Student: A phenylalanine on one helix of this bacterial polysaccharide biosynthesis protein meets several binder side chains at once. How is the interface built around it?

Target: MLQGSTILVTGGTGSFGNTFVPMTLEKYNPKKIIIFSPDEMKQWEMAKKFKDDKRVRFFIGDVRDKERLYRALDGVDYVVHAAATKIVPTAEYNPFECIKTNINGAMNLIDACIDKKVKGVVALSTDK

Starting minibinder: DKELVQFIKDLFQIQYNLGLPYPPSPKGNMVLLVAVDGIRYLVSFDPKTKDMYALEFKGTFDDIPDAIKKLDEEGIKLN

Predicted complex (target, then binder):
Amino acid sequence: MLQGSTILVTGGTGSFGNTFVPMTLEKYNPKKIIIFSPDEMKQWEMAKKFKDDKRVRFFIGDVRDKERLYRALDGVDYVVHAAATKIVPTAEYNPFECIKTNINGAMNLIDACIDKKVKGVVALSTDK
Amino acid sequence: DKELVQFIKDLFQIQYNLGLPYPPSPKGNMVLLVAVDGIRYLVSFDPKTKDMYALEFKGTFDDIPDAIKKLDEEGIKLN
């Protein structure tokens, strides 16, 4: 099931993703793990840990960008959604806008997964 | 389906060990949403016993708080 599969993880450059990715590579041996996250610098730093591991791919994108999600999900079997955190600037926005942003991100992901025939989606219930 | 259950348990364990905040169920369990082949489940994890429970979730995202209460009461043990 997971062996030989393509797995996409949102929020994959955070603390969860940095533990999840090496564990999953070792324990389940997927064909590919796609790290989908918006921060290019964090991806570059994380990429150093995996060097030439052909199973690891990085894709710069934001879960709020549905077009970007569609591109990233092509050929994906399973999704782990760990990007439940803030994209909203705190200085100008109230908490209600932060909540709406997180909800829209999760809805975009679910819609894209349905459209792209992703077999399984696991969405973490954390704010981070 | 045995491998998927273990994968979900691994995800819970990582979140717990890293101390990442989570909205607890009334019993204090961790919860996540899983969708498999178009069927949505709420899955809970007791970090003390490492037991997991699941309940099919047919509602909308607005129904999730009530569905979590039902999961605590009527969830079916995985493993």
């Amino acid at each position: 099931m997971l062996q030989g599969s393509t797995i996409l993880v949102t929020g994959g450059t955070g603390s969860f993703g940095n533990t999840f990715v090496p564990m999953t590579l070792e324990k389940y041996n997927p064909k590919k793990i796609i790290i989908f996250s918006p921060d290019e610098m964090k991806q570059w730093e994380m990429a150093k840990k995996f060097k030439d591991d052909k199973r690891v791919r990085f894709f710069i994108g934001d879960v709020r960008d549905k077009e970007r999600l569609y591109r990233a999900l092509d050929g994906v079997d399973y999704v782990v959604h760990a990007a439940a955190t803030k994209i909203v600037p705190t200085a100008e926005y109230n908490p209600f806008e932060c909540i709406k942003t997180n909800i829209n991100g999760a809805m975009n992901l679910i819609d894209a997964c349905i459209d792209k025939k992703v077999k399984g989606v696991v969405a973490l219930s954390t704010d981070k | 389906d045995k491998e998927l259950v273990q994968f979900i348990k691994d995800l819970f364990q990582i979140q717990y060990n890293l101390g990442l905040p989570y909205p607890p169920s009334p019993k204090g369990n961790m919860v996540l949403l899983v969708a498999v082949d178009g069927i949505r489940y709420l899955v809970s994890f007791d970090p003390k016993t490492k037991d997991m429970y699941a309940l099919e979730f047919k509602g909308t995202f607005d129904d999730i708080p009530d569905a979590i209460k039902k999961l605590d009461e009527e969830g079916i043990k995985l493993n």

Tutor: That is target F16. The binder's first helix covers it and neighbouring F20, while a binder strand pairs with the target strand around V121 and A123. Structures and outcomes here are all computational, decided by prediction rather than by an assay. Each variant is compared with the parent, the best design so far.

Student: Binder Q15 grazes target F16, P21 touches target K128, and L32 rests on target V122 and L124. What about Q15->M, P21->V and L32->I?

Tutor: Predicted binding is about the same. M15 settles against target F16 and L124, but the other replacements give up K128 and V122, so gains and losses may cancel.

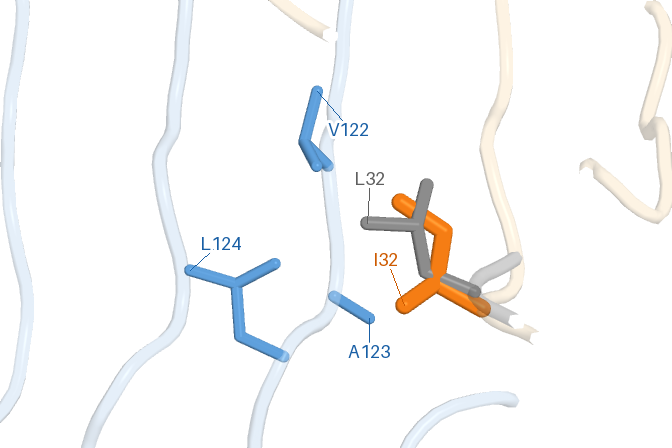
L32->I by target V122 and L124, with the old binder overlaid on the new pose (old side chain gray, new orange, target blue). Throughout, dashed lines are the polar contacts of just the one model drawn; the description keeps to bonds found in a majority of the models.

Student: Binder L4 touches target M1, and D37 shares a backbone hydrogen bond with target K119. What do L4->A, L32->F and D37->F do?

Tutor: They leave predicted affinity essentially unchanged. A4 still reaches target M1, and F32 lies along target V122 to L124. F37 keeps the backbone bond, which needs no particular side chain.

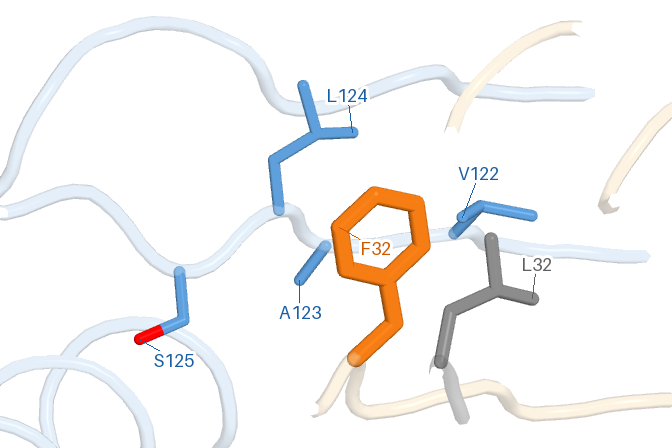
L32->F beside target V122 to S125.

Student: Binder D10 bonds with target K27 and Y28, while L11 sits among target F16, F20, V80 and V122. How about D10->L, L11->R and Q15->R?

Tutor: This variant is predicted to bind far more weakly and cannot be placed reliably. Burying a charge among hydrophobic residues and removing a salt bridge are both plausible causes.

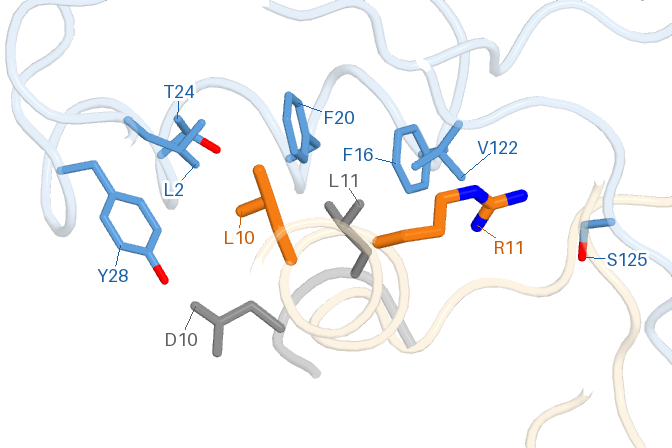
L11->R and D10->L with target F16, F20, Y28 and V122.

Student: In the binder's loop, P23 leans on target S125. What follows from P23->M?

Tutor: It is predicted to bind more tightly and becomes the parent. Methionine still touches S125, while binder A35 gains target I114 and V121, and binder F61 gains target I103. Perhaps a more flexible loop lets the binder seat better.

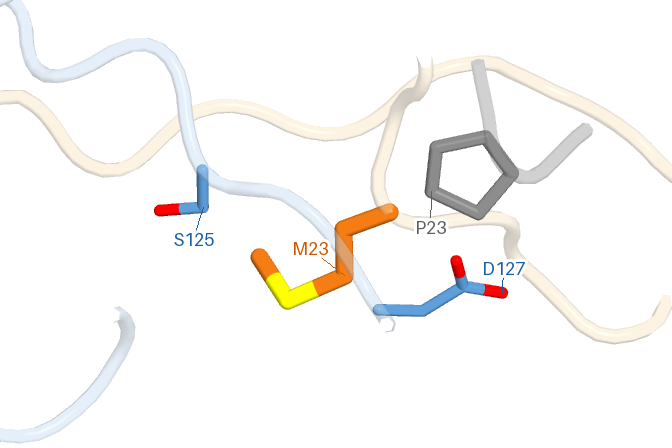
P23->M near target S125 and D127.

Student: Binder R40, on the second strand, lies against target I110 and I114. Suppose R40->P joins P21->V and L32->I?

Tutor: Much weaker binding is predicted, with no dependable arrangement of the complex. The other two replacements were tolerated in an earlier combination, so suspicion falls on proline, which lacks the backbone NH used in strand pairing.

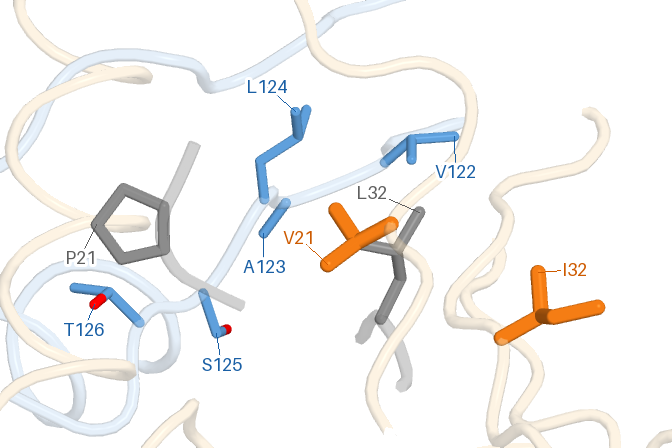
L32->I and P21->V overlaid on the parent's pose, beside target V122 to T126.

Student: Binder E3 bonds to the backbone of target M1 and L2, and F7 fits among target L2, F20, Y28 and V80. What about E3->I, F7->V and Q15->V?

Tutor: The combination is predicted to bind more weakly. I3 touches only target M1, V7 loses target F20 and V80, and V15 adds target F16. The space left by the aromatic ring is a likely cost, though it is not isolated.

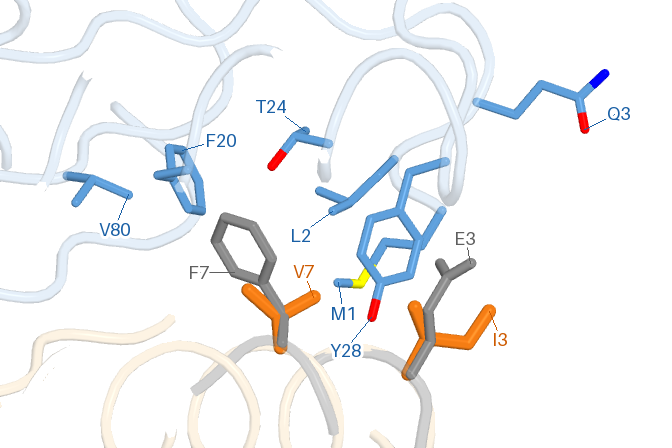
F7->V and E3->I with target M1, L2, F20, Y28 and V80.

Student: Binder L18 touches target S15, and Q15 now rests on target L124. How do L11->Y, Q15->S and L18->A fare?

Tutor: Predicted binding is far weaker. Y11 hydrogen bonds to the backbone of target H81 and L124 but loses F20, while both shortened side chains largely lose contact. Tyrosine may fit this pocket poorly, with thinner packing nearby adding to the cost.

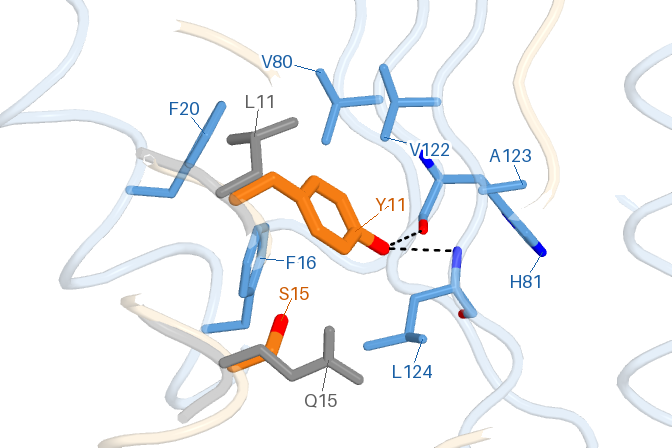
L11->Y and Q15->S with target F16, F20, H81 and L124.

Student: Binder Q6 only brushes target K27 and Y28. Does Q6->A matter?

Tutor: The prediction hardly moves. Alanine still skims Y28, suggesting a peripheral position.

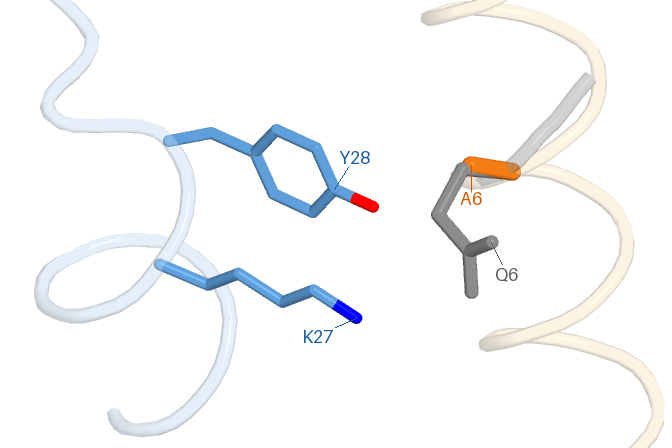
Q6->A beside target K27 and Y28.

Student: And D37->E, at the backbone link to target K119?

Tutor: It is predicted to bind about as tightly as the parent. The link survives, again suggesting that the backbone does the work here.

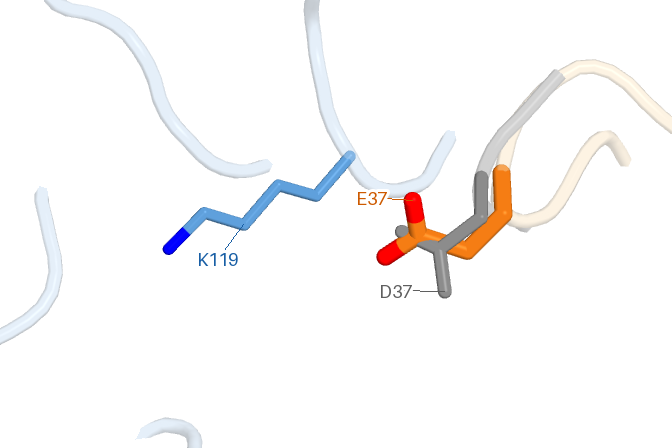
D37->E beside target K119.

Student: Binder L33 contacts target M107 and I110, and F61, on the second helix, meets target K100, I103 and N104. What of Q6->M, L33->F and F61->W?

Tutor: Expected affinity stays level. M6 lies against target K27 and Y28, F33 reaches target I103 and A106 while keeping its strand pairing, and W61 shifts to target M107. The extra bulk seems mainly to redistribute contacts.

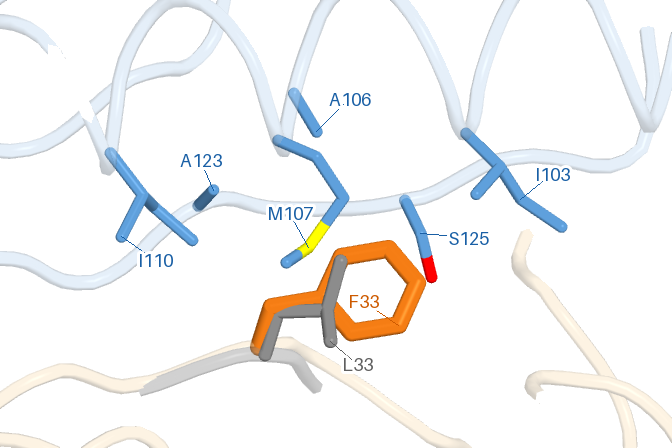
L33->F among target I103, A106, M107, I110 and A123.

Student: What if F7->Y adds a hydroxyl to the ring between target F20 and Y28?

Tutor: No real change in binding is predicted. Y7 hydrogen bonds to target T24 and touches target M23 but leaves F20, apparently an even trade.

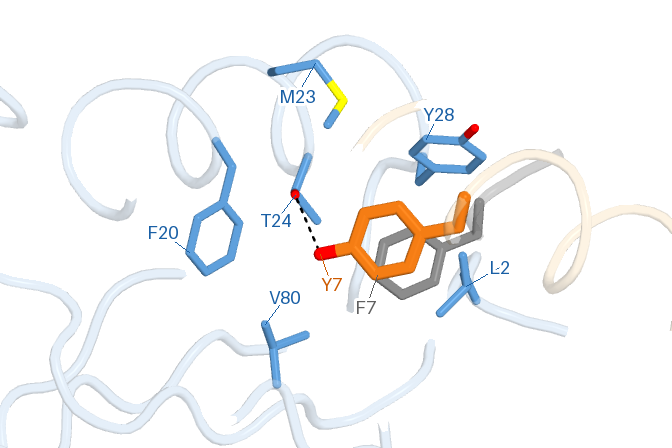
F7->Y among target F20, M23, T24 and Y28.

Student: Binder P21 now grazes target T126, binder M23 touches target S125, and L32 touches target L124. What about P21->Y, M23->S and L32->V?

Tutor: Together they are predicted to make the design bind more weakly. V32 adds target V122, but Y21 and S23 make only glancing contacts. Losing the previously helpful methionine is a reasonable, though unproven, explanation.

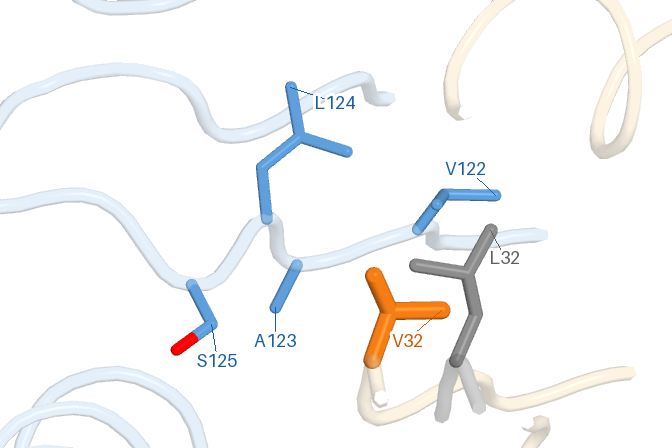
L32->V beside target V122 to S125.

Student: Binder I14 covers target F16, T19 and F20. What does I14->Y do?

Tutor: Modelled binding is comparable to the parent's. Tyrosine keeps those partners and adds target M23, so there appears to be room for a ring but little reward.

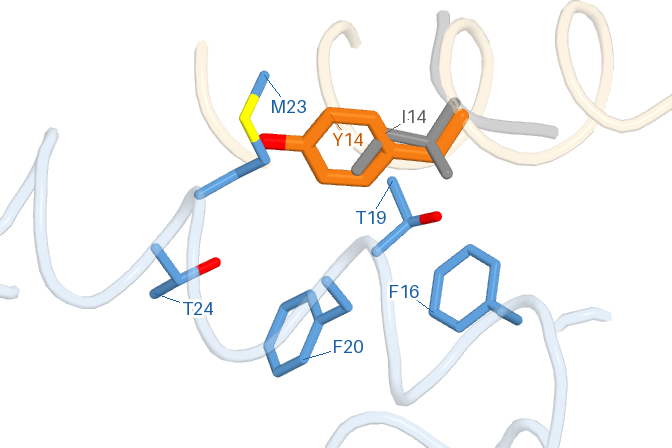
I14->Y against target F16, T19, F20 and M23.

Student: Consider L11->I in the pocket by target F16, Q15->V over target L124, and R40->K by target I110 and I114.

Tutor: Tighter binding is predicted, and all three pass into the parent. I11 keeps the pocket contacts, V15 adds target F16, and K40 retains its packing while forming a salt bridge with target D111. Hydrophobic coverage and charge pairing could both contribute.

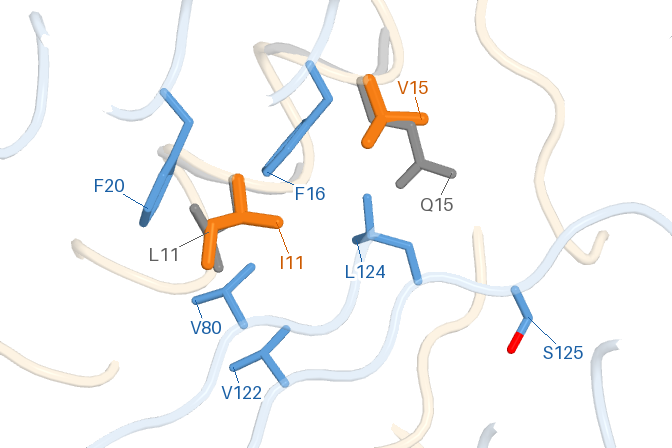
L11->I and Q15->V with target F16, F20, V80, V122 and L124.

Student: Binder F61 now spans target K100, I103, N104 and M107. What happens with F61->L?

Tutor: Predicted affinity holds steady. Leucine keeps all but K100, so a smaller hydrophobic side chain seems sufficient.

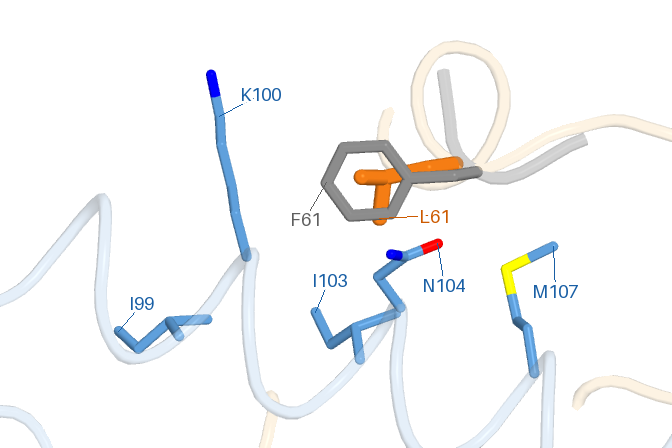
F61->L by target K100, I103, N104 and M107.

Student: Binder Y22 skims target S125, A35 pairs with target V121, and K40 bridges to target D111. How about Y22->F, A35->I and K40->P?

Tutor: That variant is predicted to bind more weakly. F22 remains marginal and I35 adds target I110, but P40 loses its partners and binder F61 loses much of its packing. Proline may again be disturbing the strand.

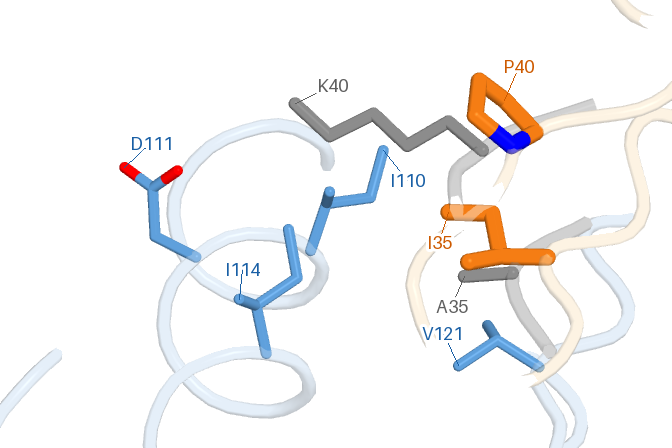
A35->I and K40->P with target I110, D111, I114 and V121.

Student: Binder D1 scarcely reaches target M1, E3 contacts target L2 and Y28, and I68 has no consistent partner. What do D1->S, E3->V and I68->K give?

Tutor: A variant predicted to bind more tightly, which becomes the parent. S1 rests on target M1, and V3 keeps L2 and Y28 without the hydrogen bond. K68 forms a salt bridge with target D127, and binder M23 gains a backbone bond to target S125. Securing that target loop may explain the gain, but the replacements' effects cannot be separated.

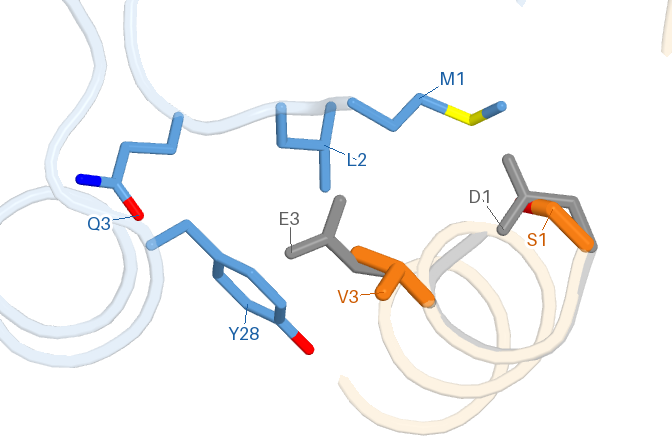
E3->V and D1->S near target M1, L2 and Y28.

Student: Which design comes out best overall?

Tutor: That one, predicted to bind far more tightly than the start. It carries D1->S, E3->V, L11->I, Q15->V, P23->M, R40->K and I68->K.

Its sequence: SKVLVQFIKDIFQIVYNLGLPYMPSPKGNMVLLVAVDGIKYLVSFDPKTKDMYALEFKGTFDDIPDAKKKLDEEGIKLN

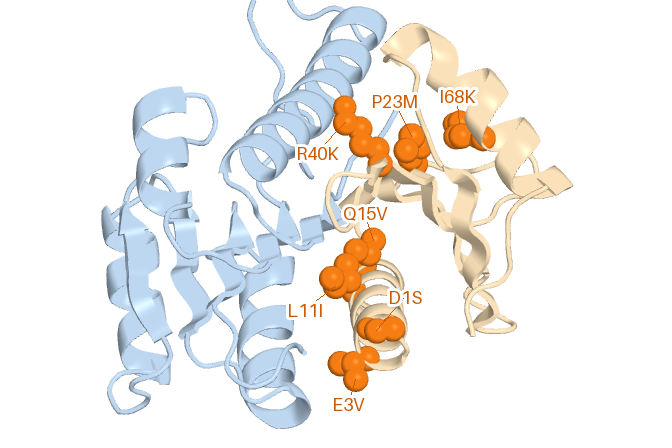
The whole final complex, target pale blue and binder pale orange, with side chains that differ from the start as orange spheres.

Student: So what does this target want from a binder?

Tutor: The predictions favor a hydrophobic helix face over target F16, F20, V80 and V122: an aromatic ring at binder position 7, aliphatic side chains at 11 and 15, and isoleucine or tyrosine at 14. Binder positions 33, 35 and 37 supply backbone pairing, methionine suits 23, and 61 accepts several hydrophobic residues. Around the edge, binder D10, K40 and K68 complement target K27, D111 and D127. Judging from combined replacements, the things to avoid are arginine or tyrosine at binder position 11, small side chains at 7 or 23, and proline at 40.